Mutating an antibody Fv against ribosome-binding factor A

The target was ribosome-binding factor A from an Erysipelotrichia bacterium: MSLKKERLQSEILRHLTLIIRDDVKDSSVGYVTVTDVILNNDSSIAKVYVTFLDKYNKDEYRLAALNKAKGLIRSKLSKKLTIRKCPEIIFVLDTSLQKANRIDEIISQLNKEEEK

The starting antibody Fv, numbered sequentially along each chain, was: VH: EVQLVESGGGLVKPGGSLKLSCAASGFTFSSFFMSWVRQTPEKRLEWVAMISDNGGDTYYPDSVKGRFTISRDNAKNTLYLQMSSLRSEDTAMYYCARLEHGSMLSYWGQGTLVTVSS VL: DIQMTQSPASQSASLGESVTITCLASQTISKVLAWYQQKPGKSPQLLIYAARILADGVPSRFSGSGSGTKFSFKISSLQAEDFVSYYCQQALNGRMTFGGGTKLEIK

Co-folded model of the target and the binder:
């Protein structure tokens, strides 16, 4: 990963955090945390990893609402970046916490089987 | 410009109750999630409550769940923390903080001290 | 909950030196880590978010790095006002947990 690409990913993350705070008014989006931004090789696409606060496991619903706003979000981002080409934005659910919890469950099950 | 001013702290006996307030100004209060964070005498920071912008969702760590209730009055630009069944370990400086998307706390009040002692 | 282990608990240094503080997460938190400064008698103040992004108005002598479980915070060319306390905070899904803090003291 080049230093230019890493700097662009951080810049996009910074701007998206502020744009979602200030310009996305749809309450169905809920509370969003941008956890990472990954650009493809030619920086034409940015995968934007997110988590939501969700008491009732509405993550996919909230992700769909956020993706409906991606045109507005990309328009605002393009004005902030001042680069020749603003990447297309794809919002993706970050499953890091869910993966860690699943690993803990697997470890617990293995320990119980060893005791038998 | 953004200001958060806590009040309502004081000395209370174990098992007692106390209600904290946080007056907000300099921003559109109803557009933001808000949080309470406390700092113990040992200087440890602990999150204790969070509330959604419209007040419809509340969140608590297990240490205070069932004893603390966060609420807000968006017409008065005020955040509240109702504390009950207080214990000595609840002694702390209680801060009101504005939660940003990204789960960072960009603005904090000056705090209000709660002391739980016999 | 995700536990944050911050080290060292205290650190002595001289003006003009550099120091590094670390935080370890009990599980991956991607880049969702913030660093706060707290001056005596004041509330915490945000310095860094998303592991490496400086908050507005924060001097460039402060920097952060890391992803996943291991994160570092560095102060280059220490100034007198920097000898205060520092905390990390994770918030991957909004359930915030903080490191135990580091008190930076002048030699």
């Amino acid at each position: 990963m080049s230093l230019k690409k890493e700097r662009l990913q951080s810049e996009i993350l910074r701007h998206l955090t502020l744009i979602i705070r200030d310009d996305v008014k749809d309450s169905s989006v809920g509370y969003v945390t941008v956890t990472d931004v990954i650009l493809n090789n030619d920086s034409s696409i940015a995968k934007v990893y997110v988590t939501f606060l969700d008491k009732y496991n509405k993550d996919e619903y909230r992700l769909a609402a956020l993706n409906k706003a991606k045109g507005l979000i990309r328009s605002k981002l393009s004005k902030k970046l001042t680069i020749r080409k603003c990447p297309e934005i794809i919002f993706v659910l970050d499953t890091s916490l869910q993966k860690a919890n699943r690993i803990d469950e697997i470890i617990s099950q293995l320990n119980k089987e060893e005791e038998k | 410009e953004v200001q958060l001013v806590e009040s309502g702290g004081g000395l209370v006996k174990p098992g007692g109750s106390l209600k904290l307030s946080c007056a907000a100004s300099g921003f559109t209060f109803s557009s933001f999630f808000m949080s309470w964070v406390r700092q113990t005498p040992e200087k440890r920071l602990e999150w204790v409550a969070m509330i959604s912008d419209n007040g419809g969702d509340t969140y608590y760590p297990d240490s205070v769940k069932g004893r603390f209730t966060i609420s807000r009055d968006n017409a008065k630009n005020t955040l509240y923390l109702q504390m009950s069944s207080l214990r000595s370990e609840d002694t702390a400086m209680y801060y009101c903080a504005r939660l940003e998307h990204g789960s960072m706390l960009s603005y904090w009040g000056q705090g209000t001290l709660v002391t739980v002692s016999s | 909950d995700i536990q944050m282990t911050q080290s060292p608990a205290s650190q002595s240094a001289s003006l003009g030196e550099s120091v590094t503080i670390t935080c370890l997460a009990s599980q991956t938190i991607s880049k969702v880590l913030a660093w706060y400064q707290q001056k005596p008698g004041k509330s915490p103040q945000l310095l860094i978010y998303a592991a490496r992004i400086l908050a507005d108005g924060v001097p460039s002598r402060f920097s952060g790095s890391g992803s996943g479980t291991k994160f570092s915070f560095k102060i280059s060319s220490l100034q007198a006002e920097d000898f205060v306390s520092y905390y990390c905070q994770q918030a991957l899904n909004g359930r915030m947990t903080f490191g135990g803090g580091t008190k930076l003291e002048i030699k």

All structures and changes in binding described here came from computation, and none was measured.

Mutating heavy-chain histidine 101 to aspartate caused a large decrease in predicted affinity. From CDR-H3, the histidine had rested against target Arg21, Tyr31 and Val32 and hydrogen-bonded to the Val32 backbone. The mutant could not be placed reliably on the target. Despite the nearby arginine, a short, charged side chain was probably a poor substitute for a ring on this partly nonpolar surface.

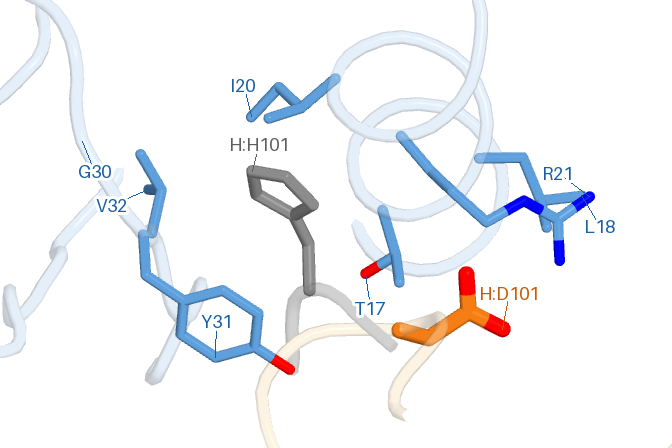
Heavy-chain histidine 101 (gray) to aspartate (orange), laid onto the earlier design's pose, with target residues including Arg21, Tyr31 and Val32 in blue. Throughout, dashed lines are the polar contacts of just the one model drawn; the text follows the consensus of the predictions, so the two can differ.

Heavy-chain phenylalanine 32 to glutamate, combined with light-chain lysine 31 to tyrosine, was expected to reduce affinity sharply. Phe32 in CDR-H1 had made no consistent contact, whereas Lys31 in CDR-L1 had formed a salt bridge with target Asp36 and a backbone hydrogen bond with target Thr35. The mutant's position was uncertain. Losing the charge pair was a plausible cause, although the two mutations were not tested separately.

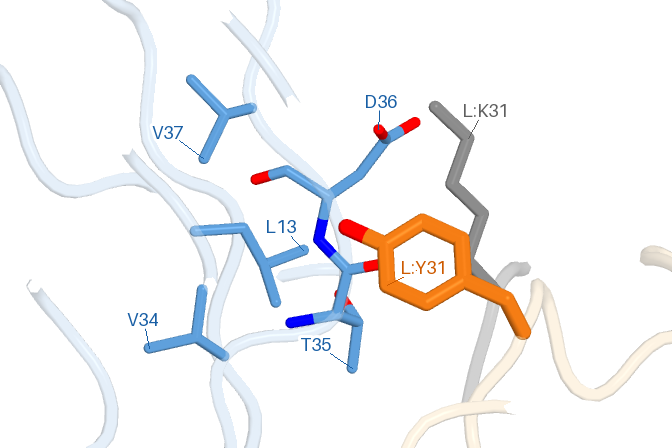
Light-chain lysine 31 to tyrosine, with target Thr35 and Asp36.

With heavy-chain phenylalanine 32 to leucine and light-chain leucine 92 to proline, predicted affinity was essentially unchanged. The new heavy-chain leucine reached target Arg21. In CDR-L3, the proline kept the backbone hydrogen bond to target Thr51 and the contact with Leu97, but gave up target Thr35 and Ser96. Light-chain Ile53 also picked up target Ser10. Gains and losses may have cancelled, and the starting design remained the running best.

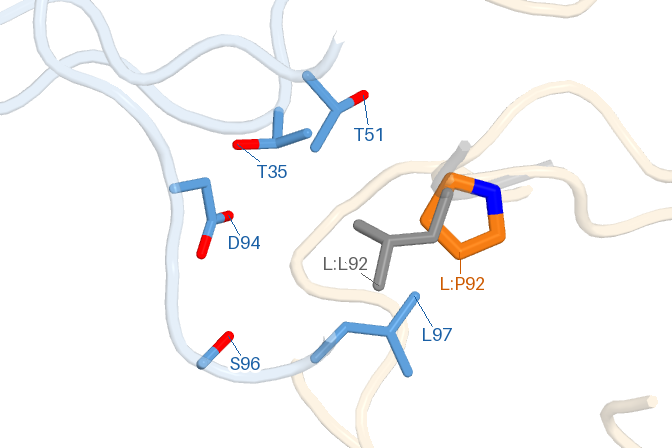
Light-chain leucine 92 to proline, with target Thr35, Thr51, Ser96 and Leu97.

Predicted affinity fell steeply for the mutant pairing heavy-chain glutamate 100 to asparagine with light-chain glutamine 27 to aspartate. Glu100 in CDR-H3 had made a salt bridge with target Arg21 and a backbone hydrogen bond to Tyr31, while Gln27 in CDR-L1 had touched target Ala100. No dependable model of the complex emerged. Neutral asparagine cannot form a salt bridge, which may have mattered especially because heavy-chain Arg98 also placed a positive charge near target Arg21. The light-chain mutation could have contributed too.

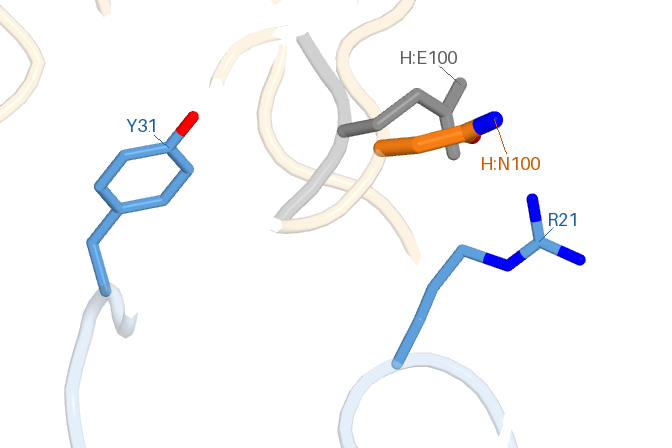
Heavy-chain glutamate 100 to asparagine, with target Arg21 and Tyr31.

Heavy-chain leucine 99 to glutamate, together with light-chain serine 30 to glycine, was expected to reduce affinity greatly. Leu99 had lain against the ring of target Tyr31, and Ser30 had touched target Thr35 and hydrogen-bonded to Asp94 and Ser96. The mutant had no well-defined placement. Either mutation could have been responsible, since one put a charge at a hydrophobic contact and the other removed a hydrogen-bonding hydroxyl.

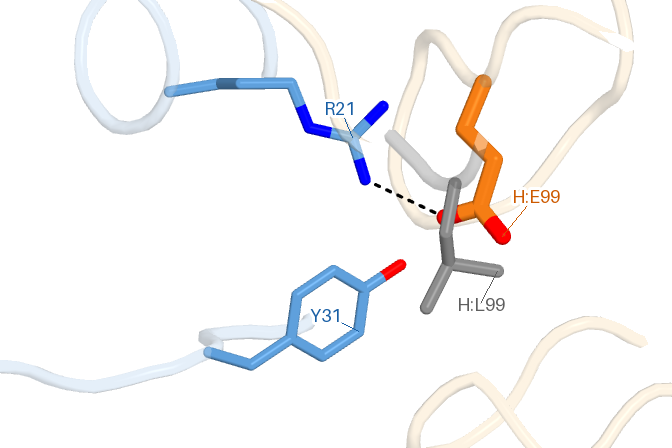
Heavy-chain leucine 99 to glutamate, with target Arg21 and Tyr31.

Changing heavy-chain aspartate 57 to lysine decreased predicted affinity. This CDR-H2 residue had only grazed target Lys55 and Tyr56, yet the mutant could not be positioned with confidence. Electrostatic effects reach beyond direct contact, so the charge reversal may have turned an attraction to target Lys55 into repulsion.

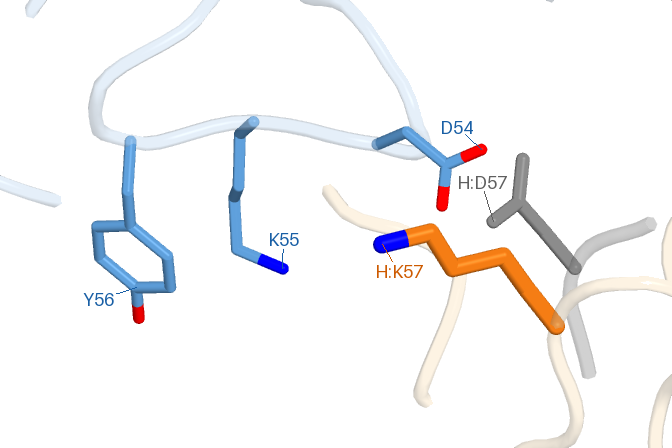
Heavy-chain aspartate 57 to lysine, with target Asp54, Lys55 and Tyr56.

Heavy-chain phenylalanine 33 to proline left predicted affinity about where it was. The CDR-H1 phenylalanine had contacted target Tyr31 and Leu53, and the proline kept only Tyr31. Heavy-chain Met50 and Tyr59 already lay against target Leu53, which perhaps made the lost contact dispensable. The mutation was not kept.

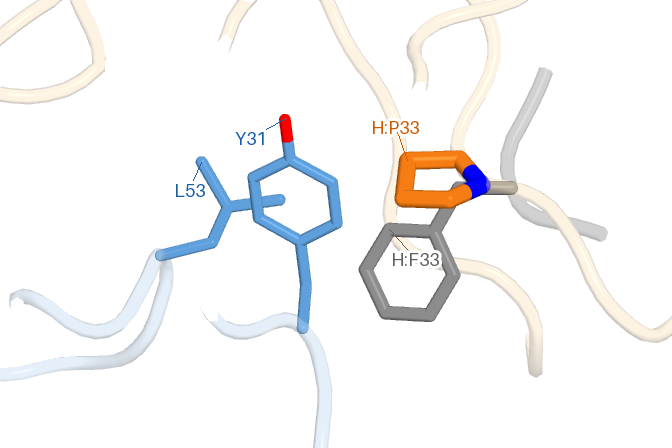
Heavy-chain phenylalanine 33 to proline, with target Tyr31 and Leu53.

Light-chain tyrosine 49 to asparagine was expected to reduce affinity. This framework tyrosine had made only marginal contact with target Arg14, but without it the modelled complex became unreliable. So small a contact hardly explained the result. The ring may have supported the adjoining CDR-L2, where Ala50, Arg52 and Ile53 met the target helix bearing Ser10, Leu13 and Arg14.

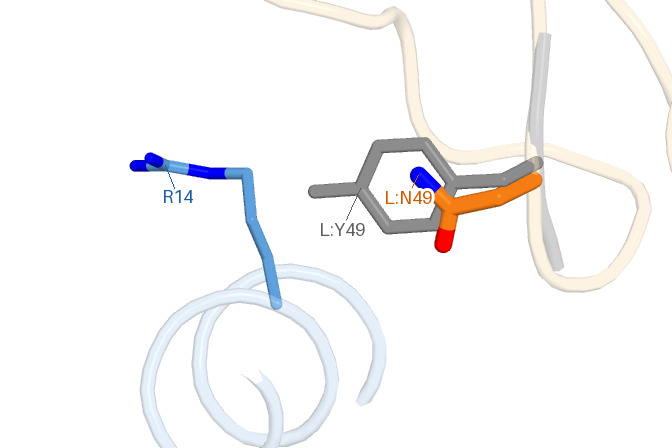
Light-chain tyrosine 49 to asparagine, with target Arg14.

When light-chain tyrosine 49 was changed to proline, predicted affinity decreased markedly. Again the light touch on target Arg14 gave way to an uncertain placement. Proline removes both the aromatic ring and the backbone amide hydrogen, and it could have distorted the strand leading into CDR-L2.

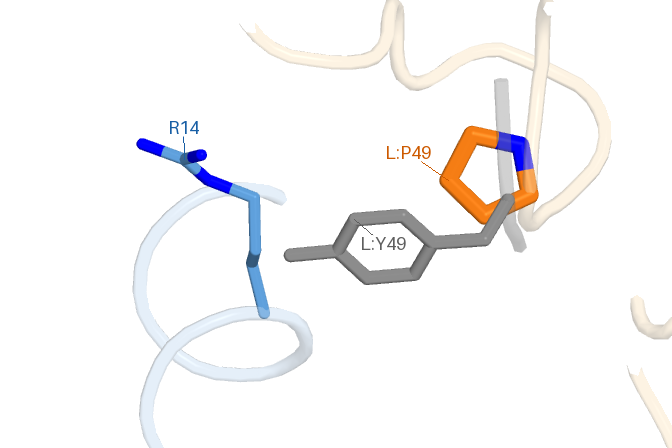
Light-chain tyrosine 49 to proline, with target Arg14.

Light-chain threonine 28 to serine made no appreciable difference to predicted affinity. Both side chains merely brushed target Ser96 from CDR-L1. Serine keeps the hydroxyl and lacks only a methyl group, which apparently contributed little here. The running best stayed the same.

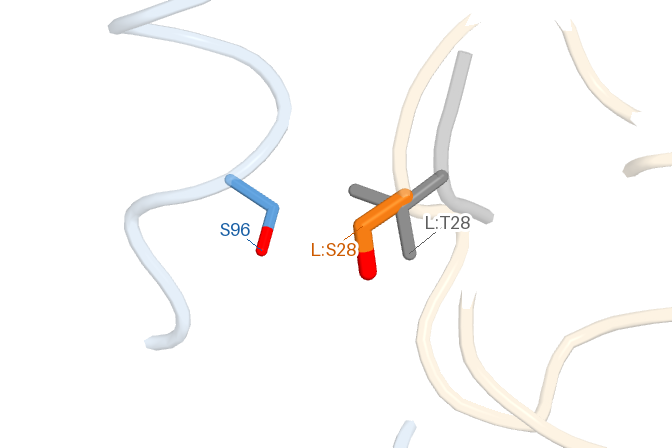
Light-chain threonine 28 to serine, with target Ser96.

A large decrease in predicted affinity followed the mutation of light-chain tyrosine 49 to arginine. The mutant yielded no trustworthy arrangement to compare with the tyrosine's slight contact with target Arg14. Repulsion between the arginines was possible, but could not account for the asparagine and proline results. The simplest inference from all three was that the tyrosine itself mattered, perhaps as structural support.

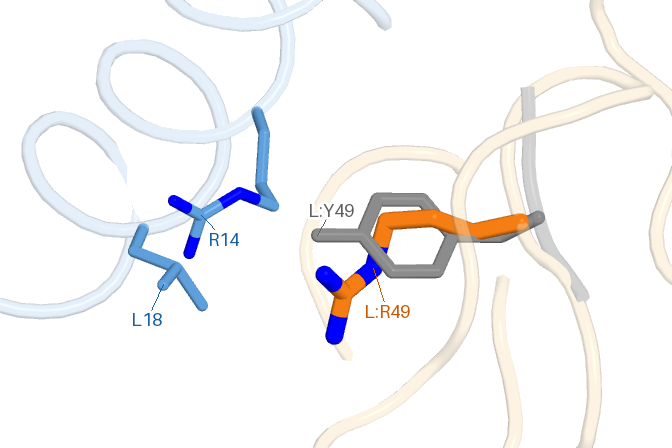
Light-chain tyrosine 49 to arginine, with target Arg14 and Leu18.

Light-chain arginine 95 to threonine increased predicted affinity, and this mutant became the running best. Neither residue at this CDR-L3 position contacted the target consistently, but the interface shifted elsewhere. Heavy-chain Phe33 gained a backbone hydrogen bond to target Tyr31, light-chain Ile53 reached target Ser10, and light-chain Thr28 replaced Gln27 against target Ala100. Backbone hydrogen bonds were lost between light-chain Lys31 and target Thr35, and between light-chain Leu92 and target Thr51. These exchanges offered no clear explanation, though removing a long, charged side chain may have let the loops settle differently.

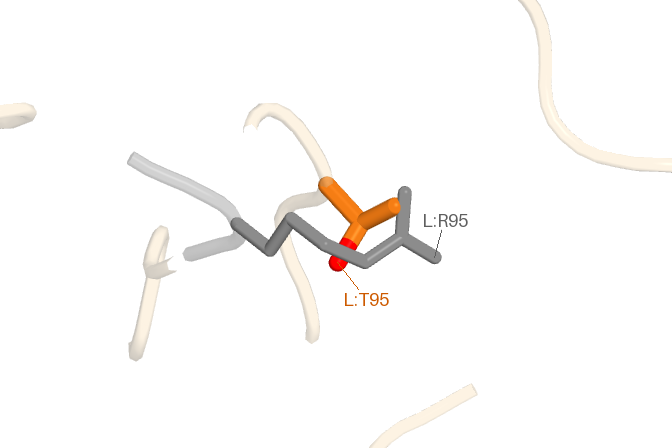
Light-chain arginine 95 to threonine, with no target residue close enough to be drawn.

On that background, light-chain alanine 91 to leucine was expected to enhance affinity, and it was carried forward. The alanine had made no regular contact, whereas the leucine just reached target Leu53 from CDR-L3. Light-chain Ala50 also regained contact with target Leu13. The larger hydrophobic side chain probably filled space beside the target leucine, although the direct contact was slight.

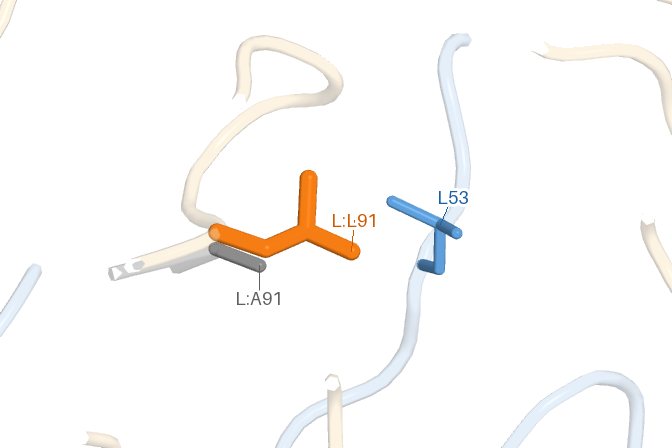
Light-chain alanine 91 to leucine, with target Leu53.

Adding heavy-chain leucine 99 to isoleucine and heavy-chain histidine 101 to phenylalanine increased predicted affinity, giving a new running best. Ile99 kept the backbone hydrogen bond that Leu99 had by then formed with target Tyr31, but no longer nestled against that residue. Phe101 gave up the histidine's hydrogen bond to the target Val32 backbone and spread its contacts from target Arg21 and Tyr31 to include Ile20 and Val32. Elsewhere, heavy-chain Tyr59 gained hydrogen bonds to the backbone of target Leu53 and Lys55, and light-chain Arg52 formed a salt bridge with target Glu6. A preference for a nonpolar ring at 101 would also fit the earlier aspartate result, but neither mutation could be credited alone.

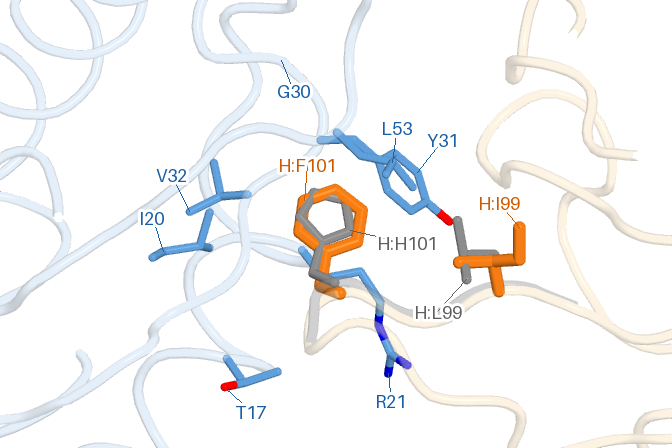
Heavy-chain histidine 101 to phenylalanine and leucine 99 to isoleucine, with target residues including Ile20, Arg21, Tyr31 and Val32.

Light-chain leucine 92 to tyrosine had little effect on predicted affinity and was not retained. In the running best, the leucine only skimmed target Thr51. The tyrosine hydrogen-bonded to target Asp94 and lay against it and Leu97. Light-chain Gln27 and Asn93 also met target Leu97, and heavy-chain Phe33 reached target Asp54. The added contacts brought no evident benefit, possibly because a new hydrogen bond must first pay for displacing water.

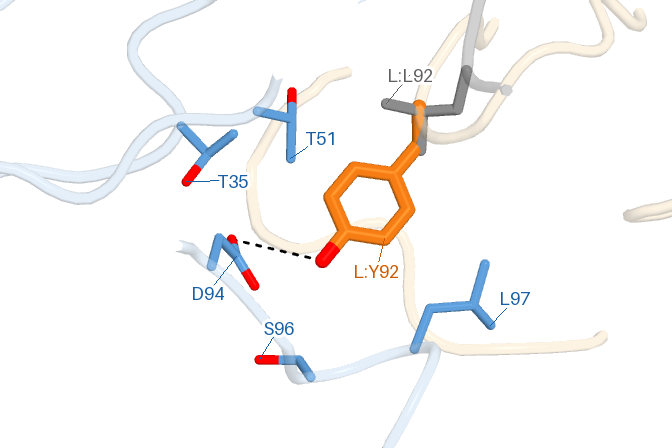
Light-chain leucine 92 to tyrosine, with target Thr51, Asp94 and Leu97.

Predicted affinity also held roughly steady with heavy-chain aspartate 53 to serine. The CDR-H2 aspartate had no persistent contact, and the serine came just within reach of target Tyr31, while heavy-chain Tyr59 lost its hydrogen bond to the target Lys55 backbone. The charge at this position seemed unimportant, and the running best was unchanged.

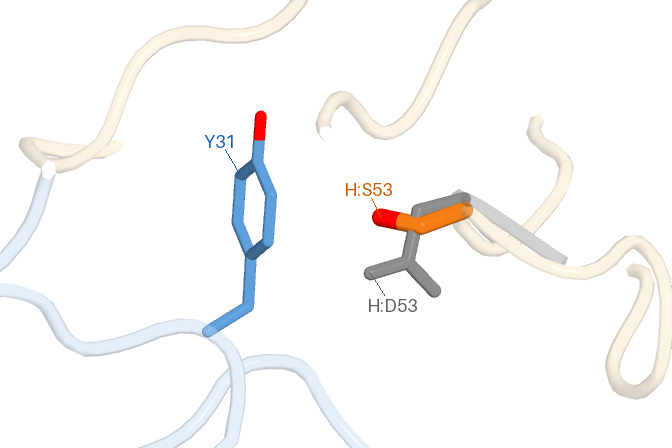
Heavy-chain aspartate 53 to serine, with target Tyr31.

The best design overall combined light-chain arginine 95 to threonine and alanine 91 to leucine with heavy-chain leucine 99 to isoleucine and histidine 101 to phenylalanine. Its interface was modelled with confidence, and its predicted affinity was far higher than at the start.

Its sequence was: VH: EVQLVESGGGLVKPGGSLKLSCAASGFTFSSFFMSWVRQTPEKRLEWVAMISDNGGDTYYPDSVKGRFTISRDNAKNTLYLQMSSLRSEDTAMYYCARIEFGSMLSYWGQGTLVTVSS VL: DIQMTQSPASQSASLGESVTITCLASQTISKVLAWYQQKPGKSPQLLIYAARILADGVPSRFSGSGSGTKFSFKISSLQAEDFVSYYCQQLLNGTMTFGGGTKLEIK

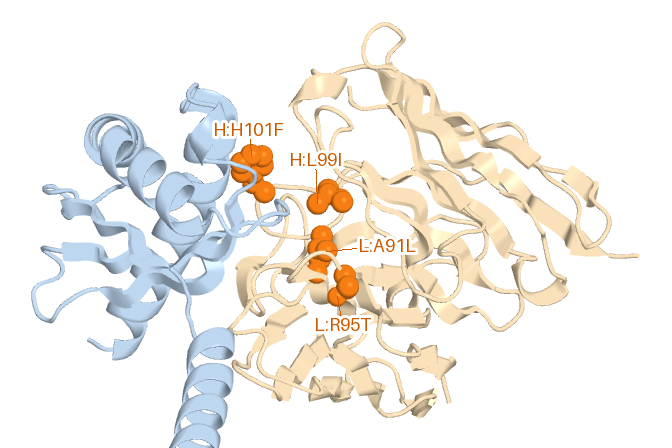
The whole final complex, with the target in pale blue, the antibody in pale orange and the side chains that differ from the start as orange spheres.

For this target, the predictions favored nonpolar side chains at two patches. One, formed by target Ile20, Arg21, Tyr31 and Val32, took an aromatic ring at heavy-chain 101, with aliphatic isoleucine nearby at 99. The other, around target Leu53, took heavy-chain Phe33 and Met50 and light-chain Leu91. Light-chain Val32, Ala50 and Ile53 added nonpolar contacts along the target's strand and helix.

Around these patches, the favored design matched the target's charges: heavy-chain Glu100 with target Arg21, heavy-chain Asp57 near target Lys55, light-chain Lys31 with target Asp36, and light-chain Arg52 with target Glu6. It also kept hydrogen bonds from heavy-chain Tyr59 to the target backbone and from light-chain Ser30 to target Asp94. Of these polar positions, only heavy-chain 57 was mutated alone, so the case for the others was less direct.

The predictions argued against aspartate at heavy-chain 101, lysine at heavy-chain 57 and, less certainly, glutamate at heavy-chain 99. They also favored keeping tyrosine at light-chain 49 and using threonine rather than arginine at light-chain 95, although both positions made little or no contact with the target. Light-chain 28 and 92 and heavy-chain 33 and 53 tolerated the substitutions tried, without a predicted gain.